Interviewer: The target is a DUF4178 domain-containing protein, with this sequence: MGLFGRSKRIVEIKKGKKKKQREGSADTKSEELRDGSIGTIEGLDFTVLGKLVYDWGGGQWEEFYLEFPDTEEHKWLSKEGTTLELLDEVESTDAPDPAELKEGAVFDFQGEKVKVNEVGKAEIVLVKGSFPWSIAEGSQVTYADCEIDRTGEILSLEKHPGAGVEVYKGNEISRRSLELY

The starting design is a 65-residue minibinder: SSYREELNEIIALHEARLEELLEKLRRGVSSKGAKPSKDGKGRITIKELKEMFALIKILAYLYAQ

Structure prediction before any mutation:
Amino acid sequence: MGLFGRSKRIVEIKKGKKKKQREGSADTKSEELRDGSIGTIEGLDFTVLGKLVYDWGGGQWEEFYLEFPDTEEHKWLSKEGTTLELLDEVESTDAPDPAELKEGAVFDFQGEKVKVNEVGKAEIVLVKGSFPWSIAEGSQVTYADCEIDRTGEILSLEKHPGAGVEVYKGNEISRRSLELY
Amino acid sequence: SSYREELNEIIALHEARLEELLEKLRRGVSSKGAKPSKDGKGRITIKELKEMFALIKILAYLYAQ
């Protein structure tokens, strides 16, 4: 989900562990998103229907299933540290299996060239709230974080056990664009 | 613990909050000329009005599911 990926970020943290951490921003998002939260993203009202936590071994990230009543859309908000990404699920026809991709690879998807920035595995360690399909805690998920070359949009591939590849597309959003009621 | 049970809990949470905001609005109308209270027992604020409208839209959509 970032330019350098999760594994590279962990290595940098370990190399700097003797340096004192600045703890001043720890509570910036402490009252934040949970199932049932309501707020706005870029001025559009939303509620959170569900929350997932993924553990990749060196850290965790969160995904929130959102409902936008004004547009009658469902979207996912991915949160890793201070990074927020707003993603739509898109048709996954002919999407490659993320387990078969490597960092730096390029593939064609729906008429676009896509560059793979990171591949990895994660475990879902928390499932809370309401989702349109069954999601099990303990599931091992293979993922690929990619970028569409022409537009710079995020393309995230996930493969859950026993399921086809899921594809998500969208953009990073600023923290200021997210407000809670 | 079905998807419906979890959704119903979210609906109930929003219904409770909406009822609270509607009661606050009703008090402001009944107390013609009343000033907003900073302790939250007075007139509804603009942010609370926006929240109320958001809740109405959210609930309408959830009820249709």

Where does it sit?

Designer: Its two helices lie across target strands bearing I38, D45, T47 and E67, and reach loops containing P69, D70, S130, F131 and Y181. Nothing here comes from an assay; the structures and all effects on binding are computed.

Interviewer: The first change is L to E at position 13, in the binder's first helix, where leucine rests against target G36. Is this variant a stronger binder?

Designer: Yes, it is predicted to be stronger, and it becomes the incumbent, the design that further changes build on. The binder shifts, and its E13 forms a salt bridge with target R34. Pairing opposite charges probably offers more than leucine gets from lying against a glycine.

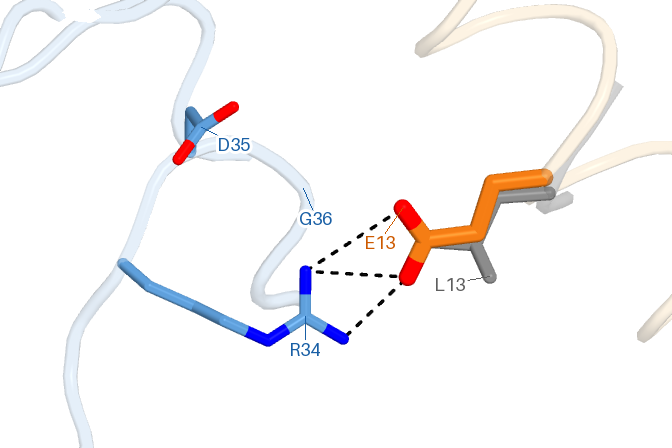
L to E at position 13, with the old side chain gray, the new one orange, and target R34, D35 and G36 blue. In every panel, a dashed line is a polar contact in that particular model; the discussion ignores those that don't recur across predictions.

Interviewer: In the second helix, binder I58 touches target I38, T47 and P69. Is binding worse or better with I to K at position 58?

Designer: Worse, by prediction. The binder takes a different pose, in which the lysine has no stable partner. A charge is probably costly to bury on this largely nonpolar patch.

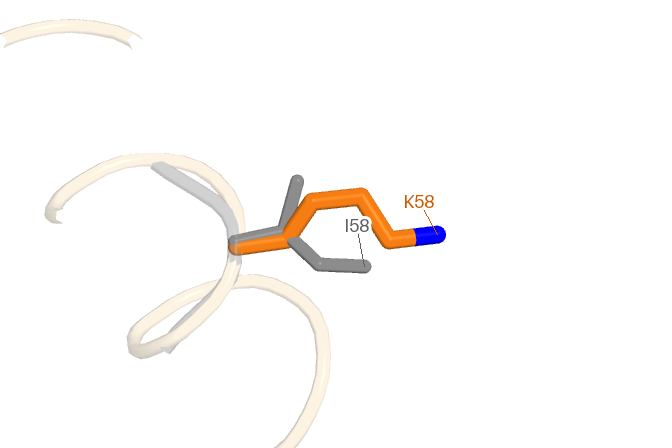
I to K at position 58, with the incumbent laid onto the variant's pose.

Interviewer: Binder Y3 lies against target S130 and F131, with a backbone hydrogen bond to S130. Could Y to H at position 3 weaken the interaction?

Designer: Unlikely; it is expected to strengthen it, and the change is kept. Histidine still touches both residues and hydrogen-bonds to the backbone of target F131. Its smaller ring may place a polar nitrogen where that backbone can use it.

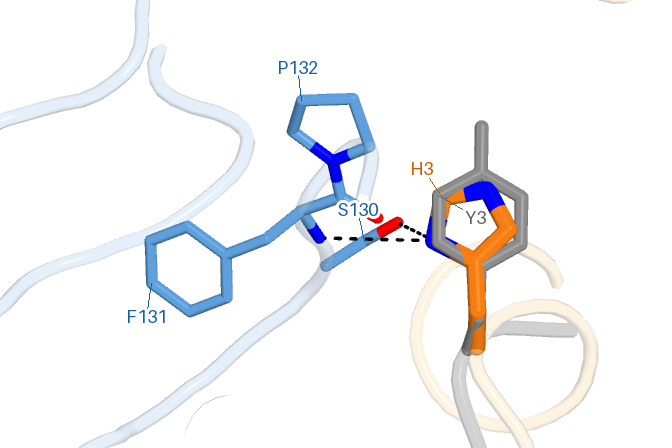
Y to H at position 3, beside target S130, F131 and P132.

Interviewer: E to T at position 13 replaces the glutamate paired with target R34. Does this variant bind more strongly than the incumbent?

Designer: No, its modelled binding is weaker. Threonine makes no lasting contact, and losing the salt bridge is the likely cost.

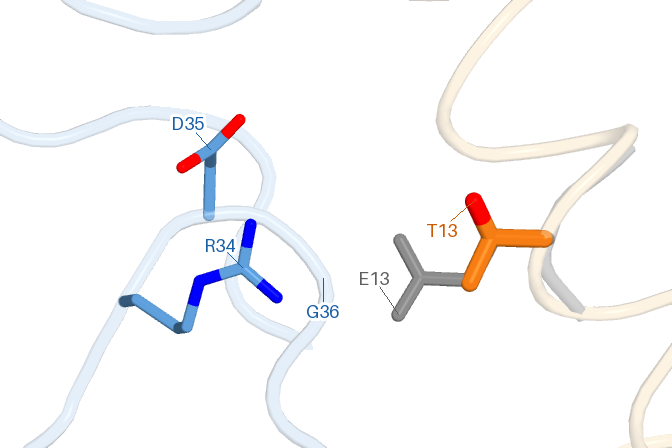
E to T at position 13, near target R34, D35 and G36.

Interviewer: And E to V at position 13, replacing the same partner of target R34: worse or better?

Designer: Predicted to be worse. Valine also finds no steady hold on the target. Polar or nonpolar, a short uncharged side chain seems a poor substitute for glutamate.

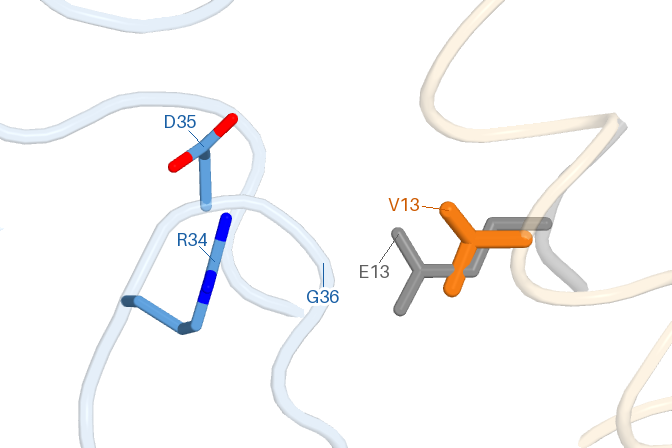
E to V at position 13, near target R34, D35 and G36.

Interviewer: Binder H14 touches target G36 and hydrogen-bonds to target T47. Could H to F at position 14 weaken binding?

Designer: Yes, the prediction is that it does. Phenylalanine meets target G36, I38 and T47 but cannot make the hydrogen bond. Binder L7 gains contact with target S130, while binder E51 and A54 lose target I38 and Y181, respectively. The added packing apparently fails to repay those losses.

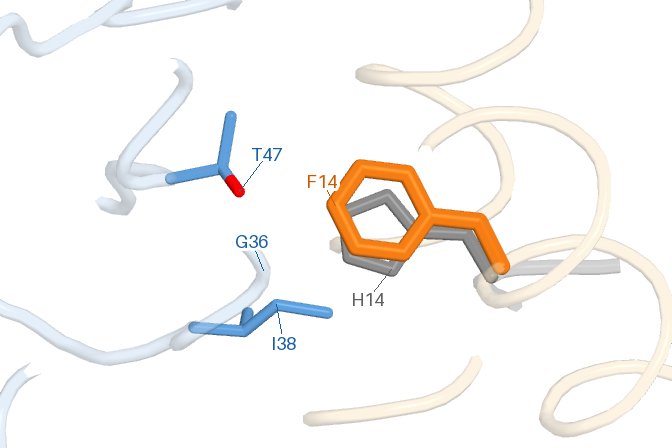
H to F at position 14, with target G36, I38 and T47.

Interviewer: In the incumbent, binder I10 sits against target L49. Does I to E at position 10 make a stronger binder?

Designer: No, a far weaker one is predicted. The pose is different, and the glutamate has no settled contact. The nonpolar pairing with target L49 probably helps seat the first helix.

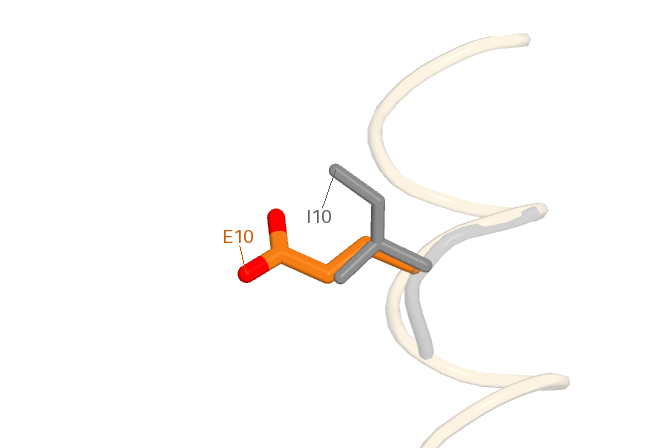
I to E at position 10, with the incumbent superimposed on the variant's pose.

Interviewer: Binder A54 lies against target D45 and Y181. Is binding worse or better with A to V at position 54?

Designer: Far worse, as computed. Valine touches the same residues, and binder L7 picks up target S130, so the contacts don't explain the drop. Valine may crowd the spot, and it generally suits helices less well than alanine.

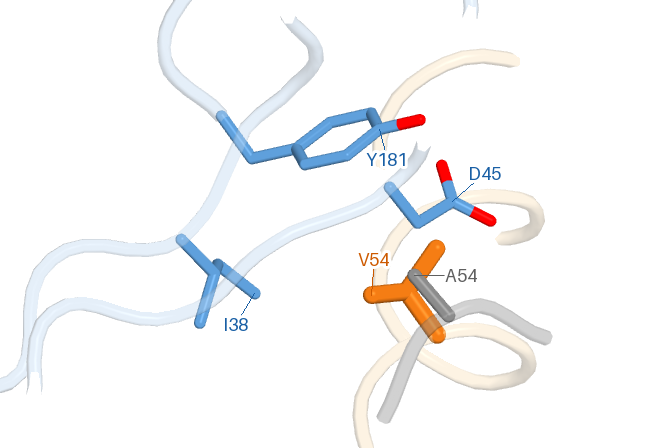
A to V at position 54, with target I38, D45 and Y181.

Interviewer: Binder E51 leans on target I38 and Y181. Could E to D at position 51 weaken the interaction?

Designer: Yes, predicted binding falls sharply. No reliable pose emerges, so the new contacts are unknown. Since the charge is unchanged, glutamate's extra reach or its greater preference for helices may be what matters.

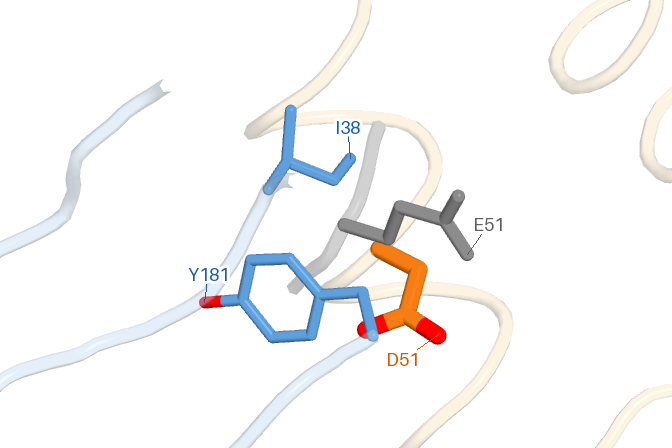
E to D at position 51, with target I38 and Y181.

Interviewer: A to Y at position 54 replaces the alanine touching target D45 and Y181. Is that variant stronger than the incumbent?

Designer: No, it is expected to bind far more weakly, and it cannot be placed on the target with confidence. Together with the valine result, this suggests there is little room beyond alanine's methyl group.

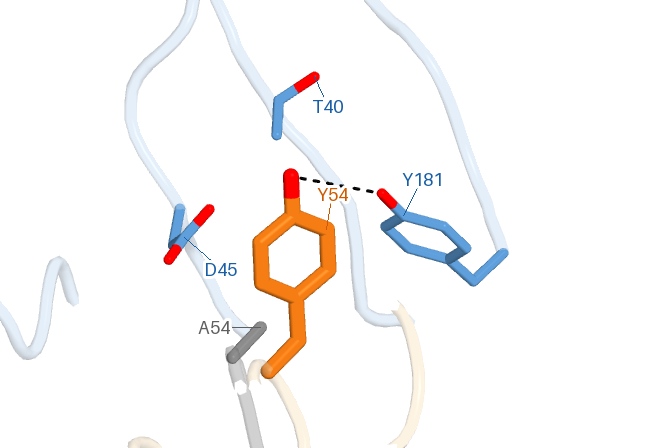
A to Y at position 54, with target T40, D45 and Y181.

Interviewer: What about E to F at position 13, where glutamate bridges to target R34? Worse or better?

Designer: Much worse, in the prediction. The ring rests on target G36, as the original leucine does, and the salt bridge is gone. That loss probably hurts, and bulk may explain why this costs more than threonine or valine.

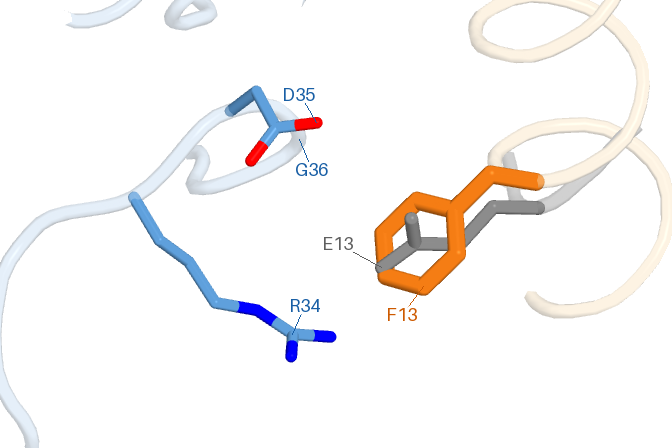
E to F at position 13, near target R34, D35 and G36.

Interviewer: Binder L55 contacts target I38. Could L to Y at position 55 loosen the interaction?

Designer: Yes, it is modelled as weaker. Tyrosine still reaches target I38, but binder E51 no longer does. The larger ring may disturb the packing around it.

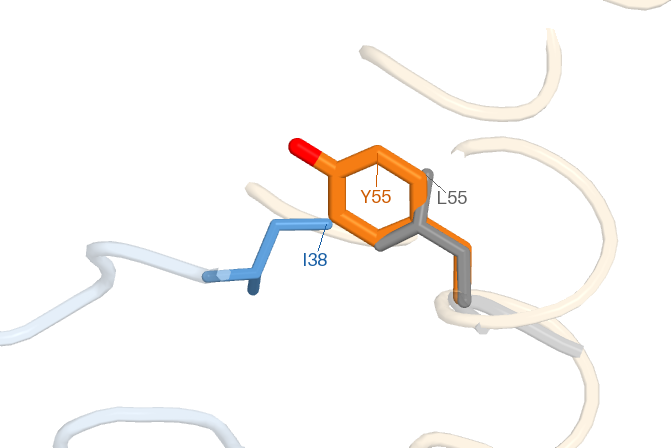
L to Y at position 55, beside target I38.

Interviewer: L to A at position 55 shortens that same side chain on target I38. Is this a stronger binder?

Designer: No, its computed binding is far weaker. Alanine only grazes target I38, and binder E51 loses contact with it, while binder H14 trades target G36 for I38. Alanine seems too small to fill leucine's space.

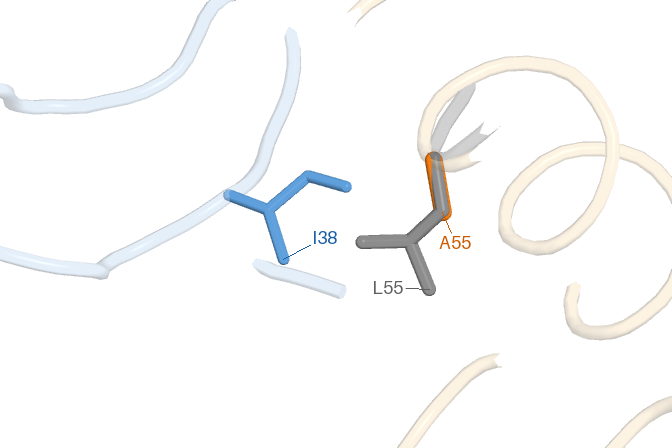
L to A at position 55, beside target I38.

Interviewer: Is binding worse or better with L to F at position 55, again replacing the leucine against target I38?

Designer: Far worse, by prediction. The binder sits differently, and phenylalanine has no consistent target contact. Leucine's shape appears to matter beyond its being nonpolar, though it is unclear why phenylalanine fares worse than tyrosine.

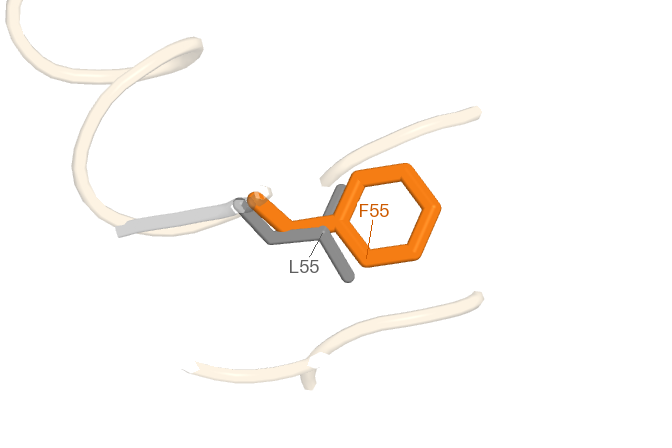
L to F at position 55, with the incumbent laid onto the variant's pose.

Interviewer: Binder P36 is in a loop, with no regular contact with the target. Could P to V at position 36 weaken binding?

Designer: Yes, weakening is predicted. Valine doesn't engage the target either, but the pose shifts and binder Y61 loses target H74. Proline's rigidity may help the loop position the helices.

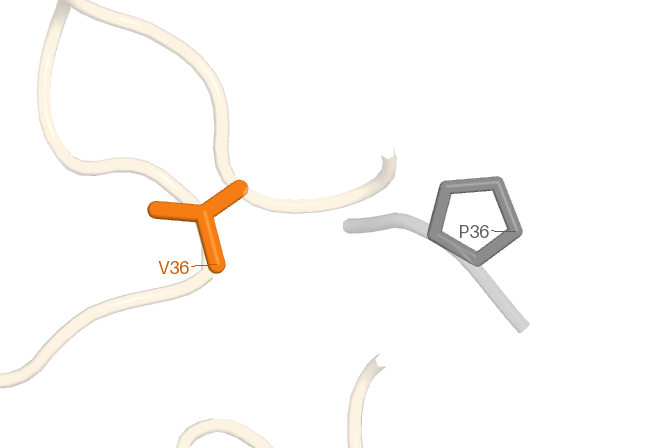
P to V at position 36, with the incumbent overlaid on the variant's pose.

Interviewer: In the incumbent, binder Y61 lies against target E67, E72 and H74. Does Y to V at position 61 give a stronger binder?

Designer: Yes, it is predicted to be stronger, and this variant becomes the incumbent. Valine nestles against target E67 and P69, and binder Q65 gains a hydrogen bond to that E67. The smaller side chain may fit the proline better and let the binder's tail approach.

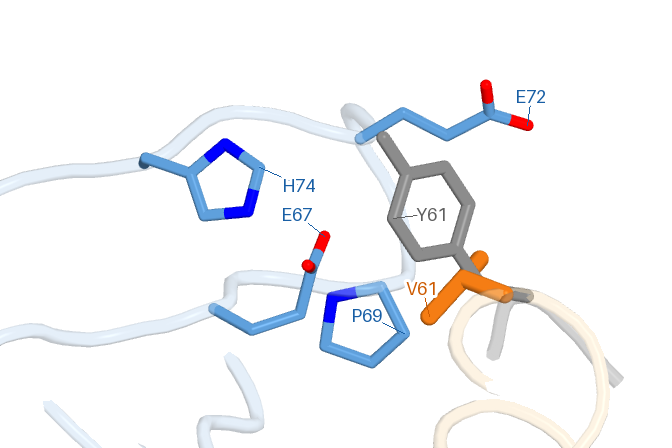
Y to V at position 61, with target E67, P69, E72 and H74.

Interviewer: Is binding worse or better with I to S at position 10, where isoleucine meets target L49?

Designer: Far worse, as modelled. The binder adopts another pose, and serine finds no stable partner. Serine is uncharged yet also costly, so the problem it shares with glutamate is probably lost nonpolar packing.

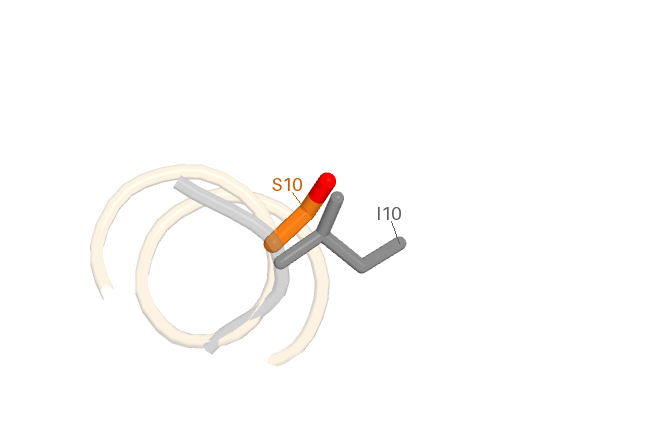
I to S at position 10, with the incumbent superimposed on the variant's pose.

Interviewer: Binder R17, in the first helix, has no persistent target contact. Could R to E at position 17 weaken the interaction?

Designer: Yes, a large loss is predicted, and no trustworthy pose emerges. Direct contacts don't account for it. Reversing the charge might repel this acid-rich site or upset the binder's own helices.

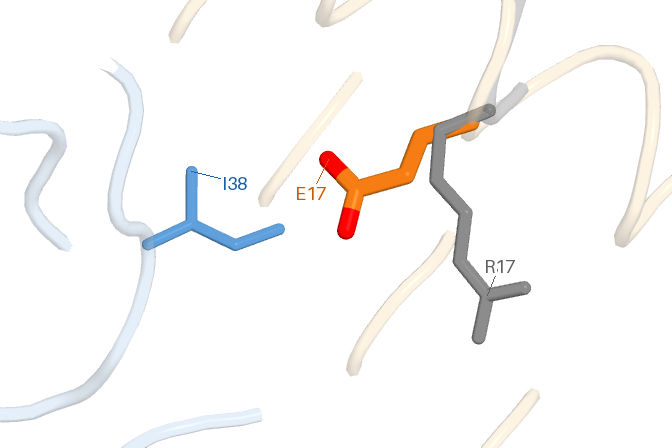
R to E at position 17, with the variant laid onto the incumbent's pose and target I38 drawn.

Interviewer: Which design comes out best overall?

Designer: The one combining L to E at position 13, Y to H at position 3 and Y to V at position 61. It has a confidently modelled interface and is predicted to bind far better than the start. Its sequence is: SSHREELNEIIAEHEARLEELLEKLRRGVSSKGAKPSKDGKGRITIKELKEMFALIKILAVLYAQ

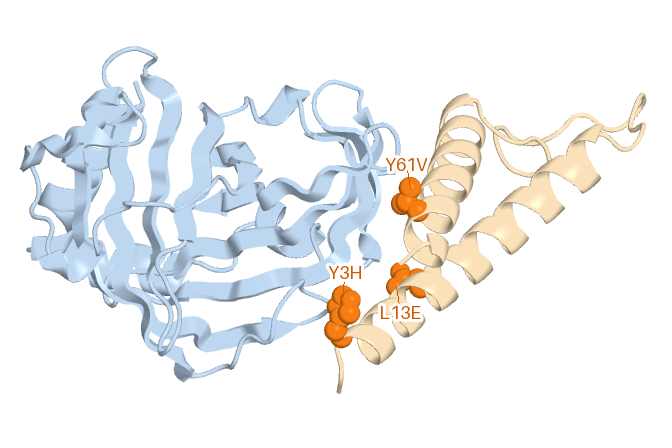
The final complex, with the target pale blue, the binder pale orange, and the side chains that differ from the start as orange spheres.

Interviewer: So what does this target want from a binder?

Designer: The predictions favor a closely fitted, mostly nonpolar center: binder I10 on target L49, binder L55 and I58 on target I38, and a small alanine at position 54 against target D45 and Y181. At position 51 they prefer glutamate, spanning target I38 and Y181, to the shorter aspartate.

Around that center, they favor well-placed polar groups: binder E13 paired with target R34, binder H3 bonded to the backbone of target F131, and binder H14 bonded to target T47. A compact valine suits position 61, next to target E67 and P69. Binder K57 forms salt bridges with target D45 and D70, though no variant tests it.

They argue against polar replacements at binder position 10, lysine at 58, anything bulkier at 54, rings or alanine at 55, phenylalanine at 14 and uncharged residues at 13. They also favor keeping binder R17 and P36, even though neither has a steady hold on the target.